An arginine, set on a beta strand among other charged residues and exposed valines, is the most distinctive residue of this site on the surface-adhesin protein E-like domain-containing protein from Betaproteobacteria. The binder designed against it was a 120-residue nanobody. All structures and effects described here came from computation, and none was tested by experiment.

Target sequence: MLGIAVCLLAAPGWANGPWEVVLETPAEVVAVDRSSLRRDTHRVSFRERRSLRGGQLDAYSQRPLREVLVKRVIDCRTRRIATLSNAVFSNDDALVEHRAVHLSDAVWKSVRQDDPVFRQVCGGS

Starting nanobody, numbered sequentially rather than by an antibody scheme: EVQLVESGGGLVQPGGSLRLSCTTSTSFDDPLEEGWYRQAPGKQRELVASITSGGTTNYADSMKGRFTISRDNARNTVFLEMNNLTTEDTAVYYCNAKVEDDFEVNFSYWGQGTQVTVSS

Backbone model:
Amino acid sequence: MLGIAVCLLAAPGWANGPWEVVLETPAEVVAVDRSSLRRDTHRVSFRERRSLRGGQLDAYSQRPLREVLVKRVIDCRTRRIATLSNAVFSNDDALVEHRAVHLSDAVWKSVRQDDPVFRQVCGGS
Amino acid sequence: EVQLVESGGGLVQPGGSLRLSCTTSTSFDDPLEEGWYRQAPGKQRELVASITSGGTTNYADSMKGRFTISRDNARNTVFLEMNNLTTEDTAVYYCNAKVEDDFEVNFSYWGQGTQVTVSS
Repeated sequence: MLGIAVCLLAAPGWANGPWEVVLETPAEVVAVDRSSLRRDTHRVSFRERRSLRGGQLDAYSQRPLREVLVKRVIDCRTRRIATLSNAVFSNDDALVEHRAVHLSDAVWKSVRQDDPVFRQVCGGS
Repeated sequence: EVQLVESGGGLVQPGGSLRLSCTTSTSFDDPLEEGWYRQAPGKQRELVASITSGGTTNYADSMKGRFTISRDNARNTVFLEMNNLTTEDTAVYYCNAKVEDDFEVNFSYWGQGTQVTVSS
């Protein structure tokens, strides 16, 4: 008798990286894809995944959200971080929102030295 | 953990007034818009009033002139002053907050609701 297994394949690229959890709270689990790290001098770009633990709604559609995939860049020398893109997914895996900016237009914010994402990405700095 | 807590609901006679309060358990770093919605039995939730971070207000047409939304930033509290109430205003009133987080993702948060009952 041949069993038929239905395998749910992960989405290309973003879902299959070696995700390392760096923060877990009641609201979310945050992971960094270490294989996505790209260094240009003092700046490191990387993919980050936020797995939402429920109760979070999209502001405008009110759709329940499950996951946010983010591409960010950290300047490890100055401890500043910017978001280059996000993709926001509902509980039923529909894309609810997608934004992207050029690096020259990105909004930079300070990040603490003890920030778990900063420590994972910049390590030993 | 964001919590929105409503208060001020209750039983009131027609023509009366109530003031609803919505207090957040923590300050939002980047609030976008806060507001009040209501849902009567068997009906869809509807906007009553909203206020943006810049102070711009929006009212449903049927609420204009009777209801006033305001915000006290020092106390993390949004108010809804309701005047000249009628039985048609009987509903559960919900506080809502829309915020942008540090990742430029926009979230919506709801309170548990407070009952307003207008009857003689």

The starting design bound through CDR3, with help from framework W110. F103 lay against that arginine, target R50, and against target E48, V70 and R72, while residues 106 and 108 paired backbone to backbone with target A59 and L57. Each candidate was made from the parent, the best design up to that point. Residues belong to the nanobody unless marked as the target's, and replacements were in CDR3 unless noted.

E104G left predicted binding about the same, so the parent stayed. The glutamate had made backbone hydrogen bonds with target N86 and R99, which glycine only grazed. D102 gained packing against target K109, possibly offsetting the loss.

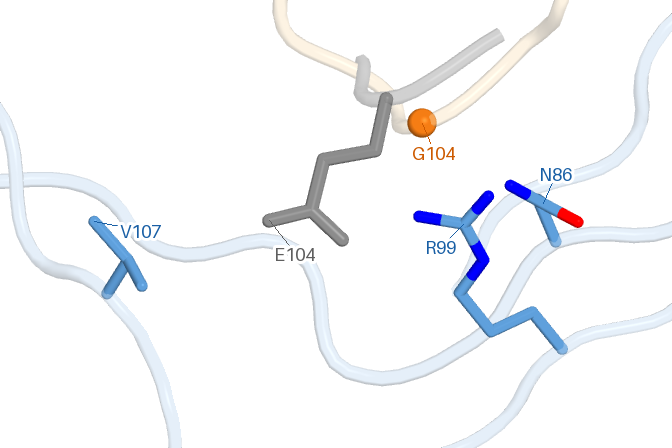
E104G near target N86 and R99, with the old side chain gray, the new one orange and target residues blue. The close-ups each come from a single predicted structure, whose polar contacts are dashed; a bond that most other predictions lack is treated as absent in the text.

E100W, D102Y, F103Y and F107V together came out behind in the prediction. W100 reached target R99 and Y103 hydrogen-bonded to target E48, but Y102 gave up the salt bridge to target K109 for contact with R72. The small V107 hardly reached the patch of target L52, Q56 and L65 that phenylalanine had covered. The losses apparently outweighed the gains.

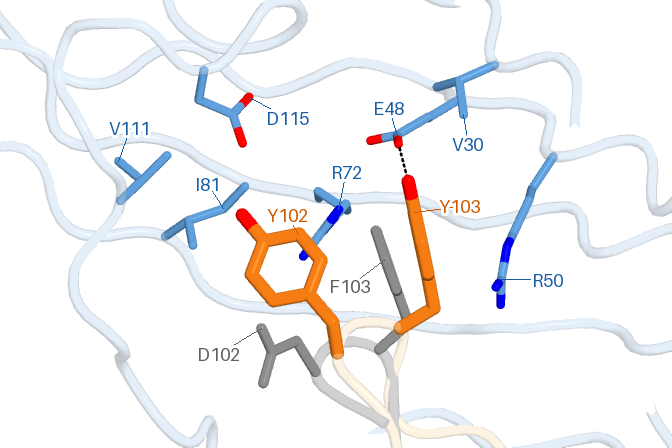
F103Y and D102Y near target E48, R50 and R72.

L32P in CDR1, combined with S108D, gave a far poorer predicted binder that could not be placed reliably. L32 had only brushed target Y60, whereas S108 had hydrogen-bonded to target L57 and Q62. A charge near target D58 may have been unwelcome, or proline may have distorted CDR1.

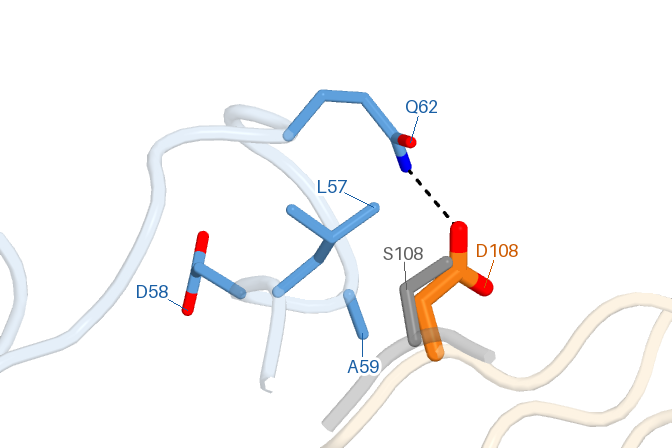
S108D beside target L57, D58, A59 and Q62.

The predicted effect of N96R was strongly negative, and the binding mode became uncertain. N96 had made only faint contact with target Q62, so lost contacts explained little. A long, charged arginine may not have fitted at the base of CDR3.

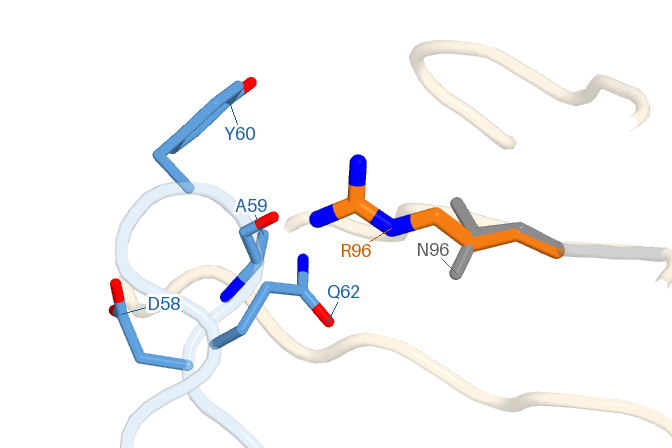
N96R laid onto the parent's pose, near target Y60 and Q62.

D101N was predicted to bind more tightly and became the parent. It removed a salt bridge to target R50, but neighbouring D102 switched from target K109 to R72, forming a salt bridge and a backbone hydrogen bond. F103 shifted from target R72 toward V68. One acid may have settled against the arginines better than two adjacent ones.

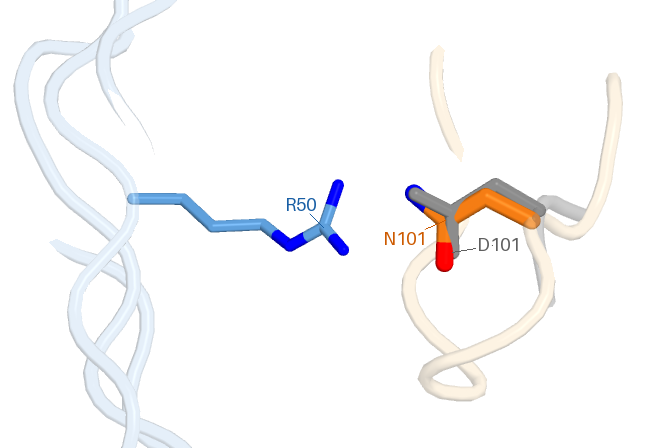
D101N beside target R50.

F103L made no clear difference in silico and was not kept. Leucine still lay against target R50 and V70, traded V68 for R72, and lost the backbone hydrogen bond to target N86, while D102 gained a salt bridge to R50. An aromatic ring therefore seemed dispensable here.

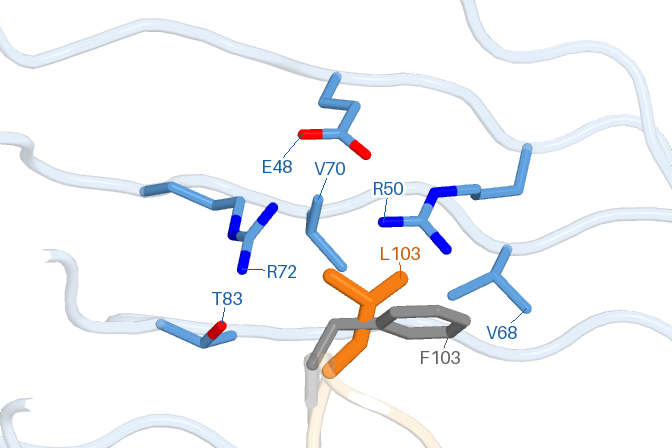
F103L among target R50, V68, V70 and R72.

With F103D, the candidate underperformed in silico. Aspartate formed salt bridges with target R50 and R72, but it sat close to the like-charged target E48, and D102 lost its own bridge to R72. Repulsion, competition between acids and the cost of burying a charge against target V70 probably all counted against it.

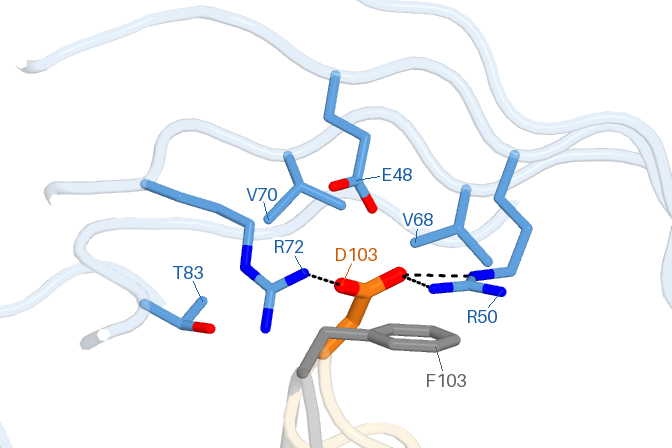
F103D among target E48, R50, V70 and R72.

E100L, D102G, N106E and F107M were jointly predicted to bind much more weakly, and no dependable complex emerged. E100 had contributed little, but D102 had held target R72, N106 had lain against target Y60, and F107 had covered target L52, Q56 and L65. No single replacement could be blamed.

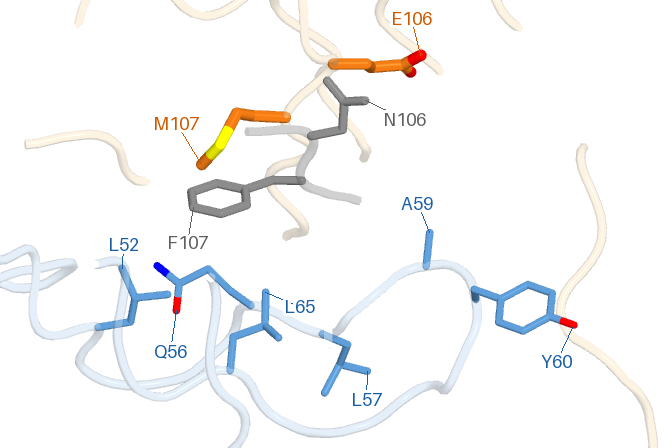
F107M and N106E near target L52, Q56, Y60 and L65.

F103V with N106K came out ahead in the prediction, and both were carried forward. Valine rested against target R50, V70 and R72 and kept the backbone bond to N86, while D102 now bridged both arginines. K106 preserved the pairing with target A59, although it left Y60 and approached the like-charged R99. A compact residue at 103 may have made room for D102, but neither replacement was tried alone.

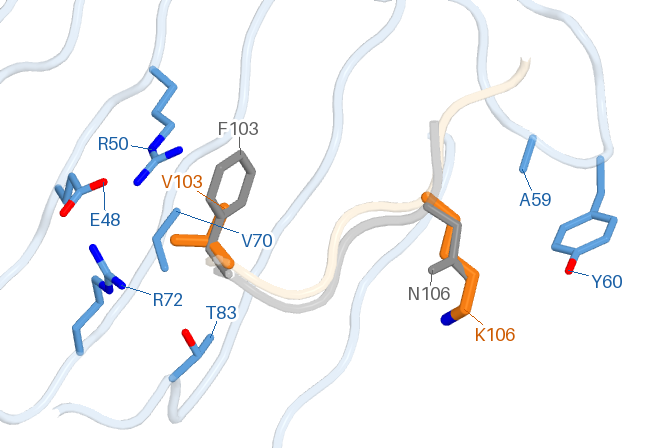
F103V and N106K near target R50, A59, Y60 and V70.

N101Y, D102S, E104D and K106L produced a much poorer predicted binder. Y101 added hydrogen bonds to target E28 and R50, and L106 regained target Y60. However, S102 lost both arginine salt bridges, and the shorter D104, though still paired with target R99, lost T83 and the backbone bond to N86. The new contacts seemingly could not repay these losses.

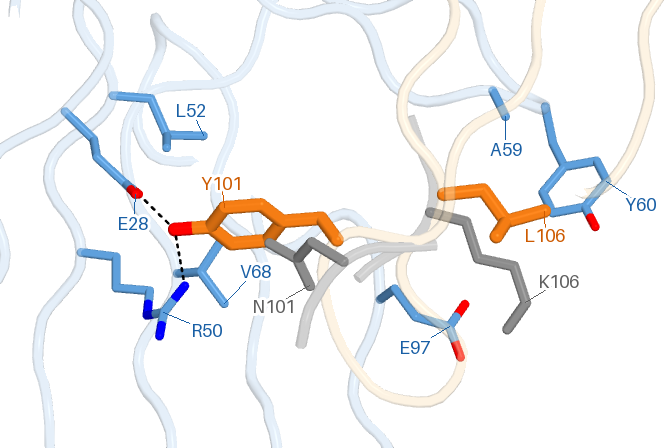
K106L and N101Y near target E28, R50 and Y60.

The predicted effect of V105M was negative. Methionine kept valine's contacts with target V68 and V88 and extended to L52, but F107 lost target L65 and S108 lost its packing against A59. The longer side chain probably crowded its neighbours.

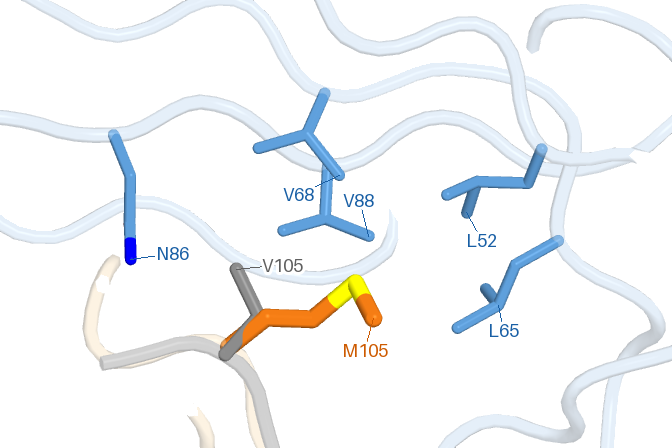
V105M among target L52, L65, V68 and V88.

D30P in CDR1, together with N101K, D102F and F107E, fell far behind in the prediction, with no trustworthy placement. D30 and N101 had been marginal contacts, while D102 had bridged target R50 and R72, and F107 had touched target Q56 and L65. Plausibly, the set put positive charge near the arginines and negative charge on a largely nonpolar patch.

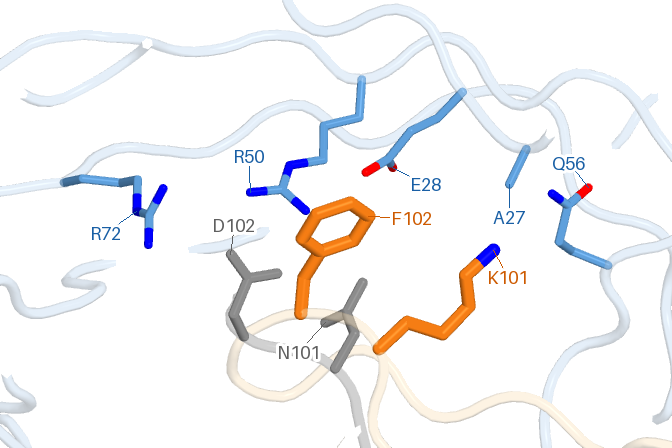
D102F and N101K laid onto the parent's pose, near target R50 and R72.

V103T, K106S, F107L and S108H underperformed badly in silico, and the pose shifted. T103 held target V70 but neither arginine, S106 lost the backbone pairing with target A59, and H108 lost the hydrogen bond to target Q62. L107 moved to target L52, and K98 came away from target A59 and Y60. The loop appeared to have loosened at several points.

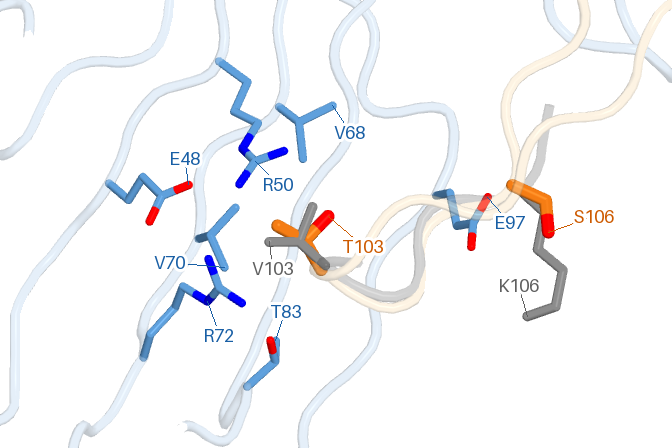
V103T and K106S near target R50, V70, R72 and E97.

K98N, K106R, F107S and S108L were predicted to bind far more weakly. N98 no longer rested on target A59 and Y60, R106 lost the backbone bond to A59, and S107 kept only target Q56. L108 still paired with target L57 and lay against Q62, which W110 no longer covered. Again, the grip on this target loop seemed to have suffered.

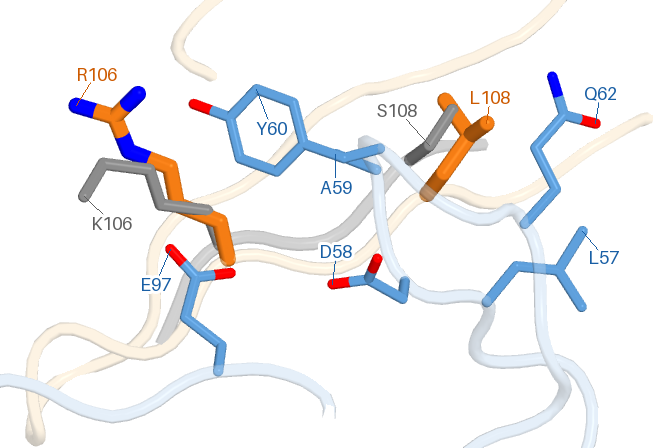
S108L and K106R near target L57, A59, Y60 and Q62.

D102G, K106E, F107I and S108I came out level with the parent in the prediction and were not adopted. G102 exchanged its salt bridges for backbone hydrogen bonds to target R72 and K109, I107 kept target Q56, and I108 lost the hydrogen bond to Q62. Both backbone pairings with target A59 and L57 survived, and V2 gained target P26 and A27, which may explain the tolerance.

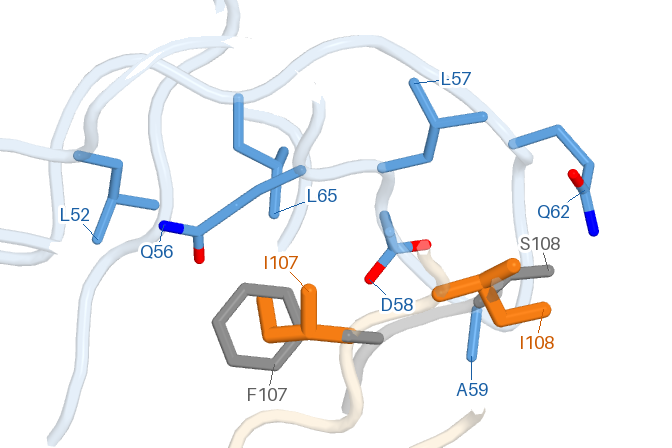
S108I and F107I near target Q56, L57, A59 and Q62.

With D102Q, predicted binding was essentially unchanged, and the parent remained. A hydrogen bond to target R50 replaced the two salt bridges, and K106 moved away from target R99. Negative charge at 102 thus appeared optional.

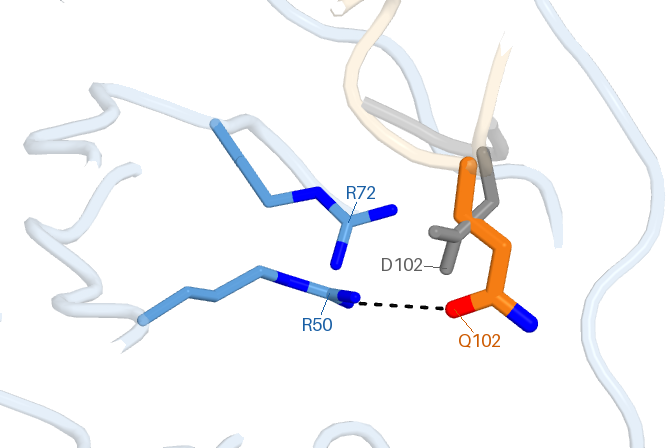
D102Q beside target R50 and R72.

F28N in CDR1, T57L in CDR2, N101T and F107L together outperformed the parent in silico and were kept. Positions 28 and 57 had no stable target contact before or after, and T101 gave up asparagine's faint ones. L107 retained target Q56 but not L65. D102 regained its backbone bond to target R72, and K106 drew back from target R99. These small changes did not clearly explain the gain or show which replacement mattered.

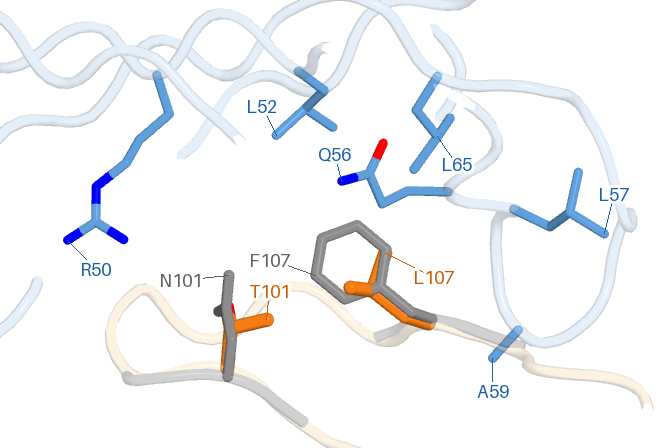
F107L and N101T near target R50, Q56 and L65.

That candidate was the best overall and a far better predicted binder than the start, with a confidently modelled interface. It carried F28N, T57L, D101T, F103V, N106K and F107L.

Final sequence: EVQLVESGGGLVQPGGSLRLSCTTSTSNDDPLEEGWYRQAPGKQRELVASITSGGTLNYADSMKGRFTISRDNARNTVFLEMNNLTTEDTAVYYCNAKVETDVEVKLSYWGQGTQVTVSS

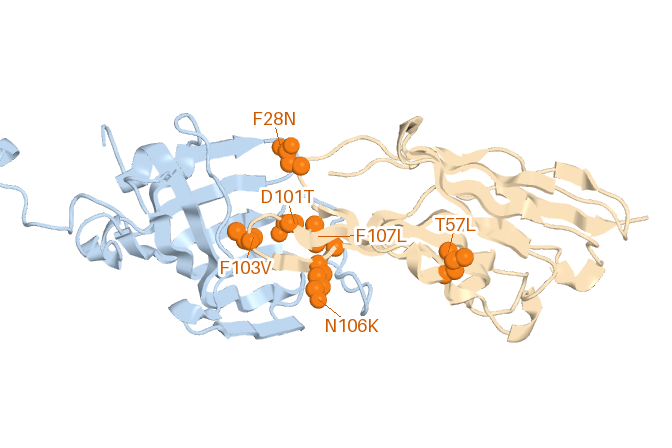
The final complex, with the target pale blue, the nanobody pale orange and side chains that differ from the start as orange spheres.

For this target, the predictions favor an extended CDR3 held by backbone hydrogen bonds, from 103 and 104 to target N86, from 106 to target A59 and from 108 to target L57. They favor a neutral residue at 101, aspartate or glutamine at 102 facing target R50 and R72, and an aliphatic residue such as valine at 103 over target V70. Valine suited 105 against target V68 and V88, and leucine or phenylalanine suited 107 beside target Q56. K98 on target A59 and Y60, and S108 and W110 on target Q62, completed the modelled interface. The predictions argue against an acid at 103, a longer side chain at 105, arginine at 96, and combinations that break the backbone pairing with target A59.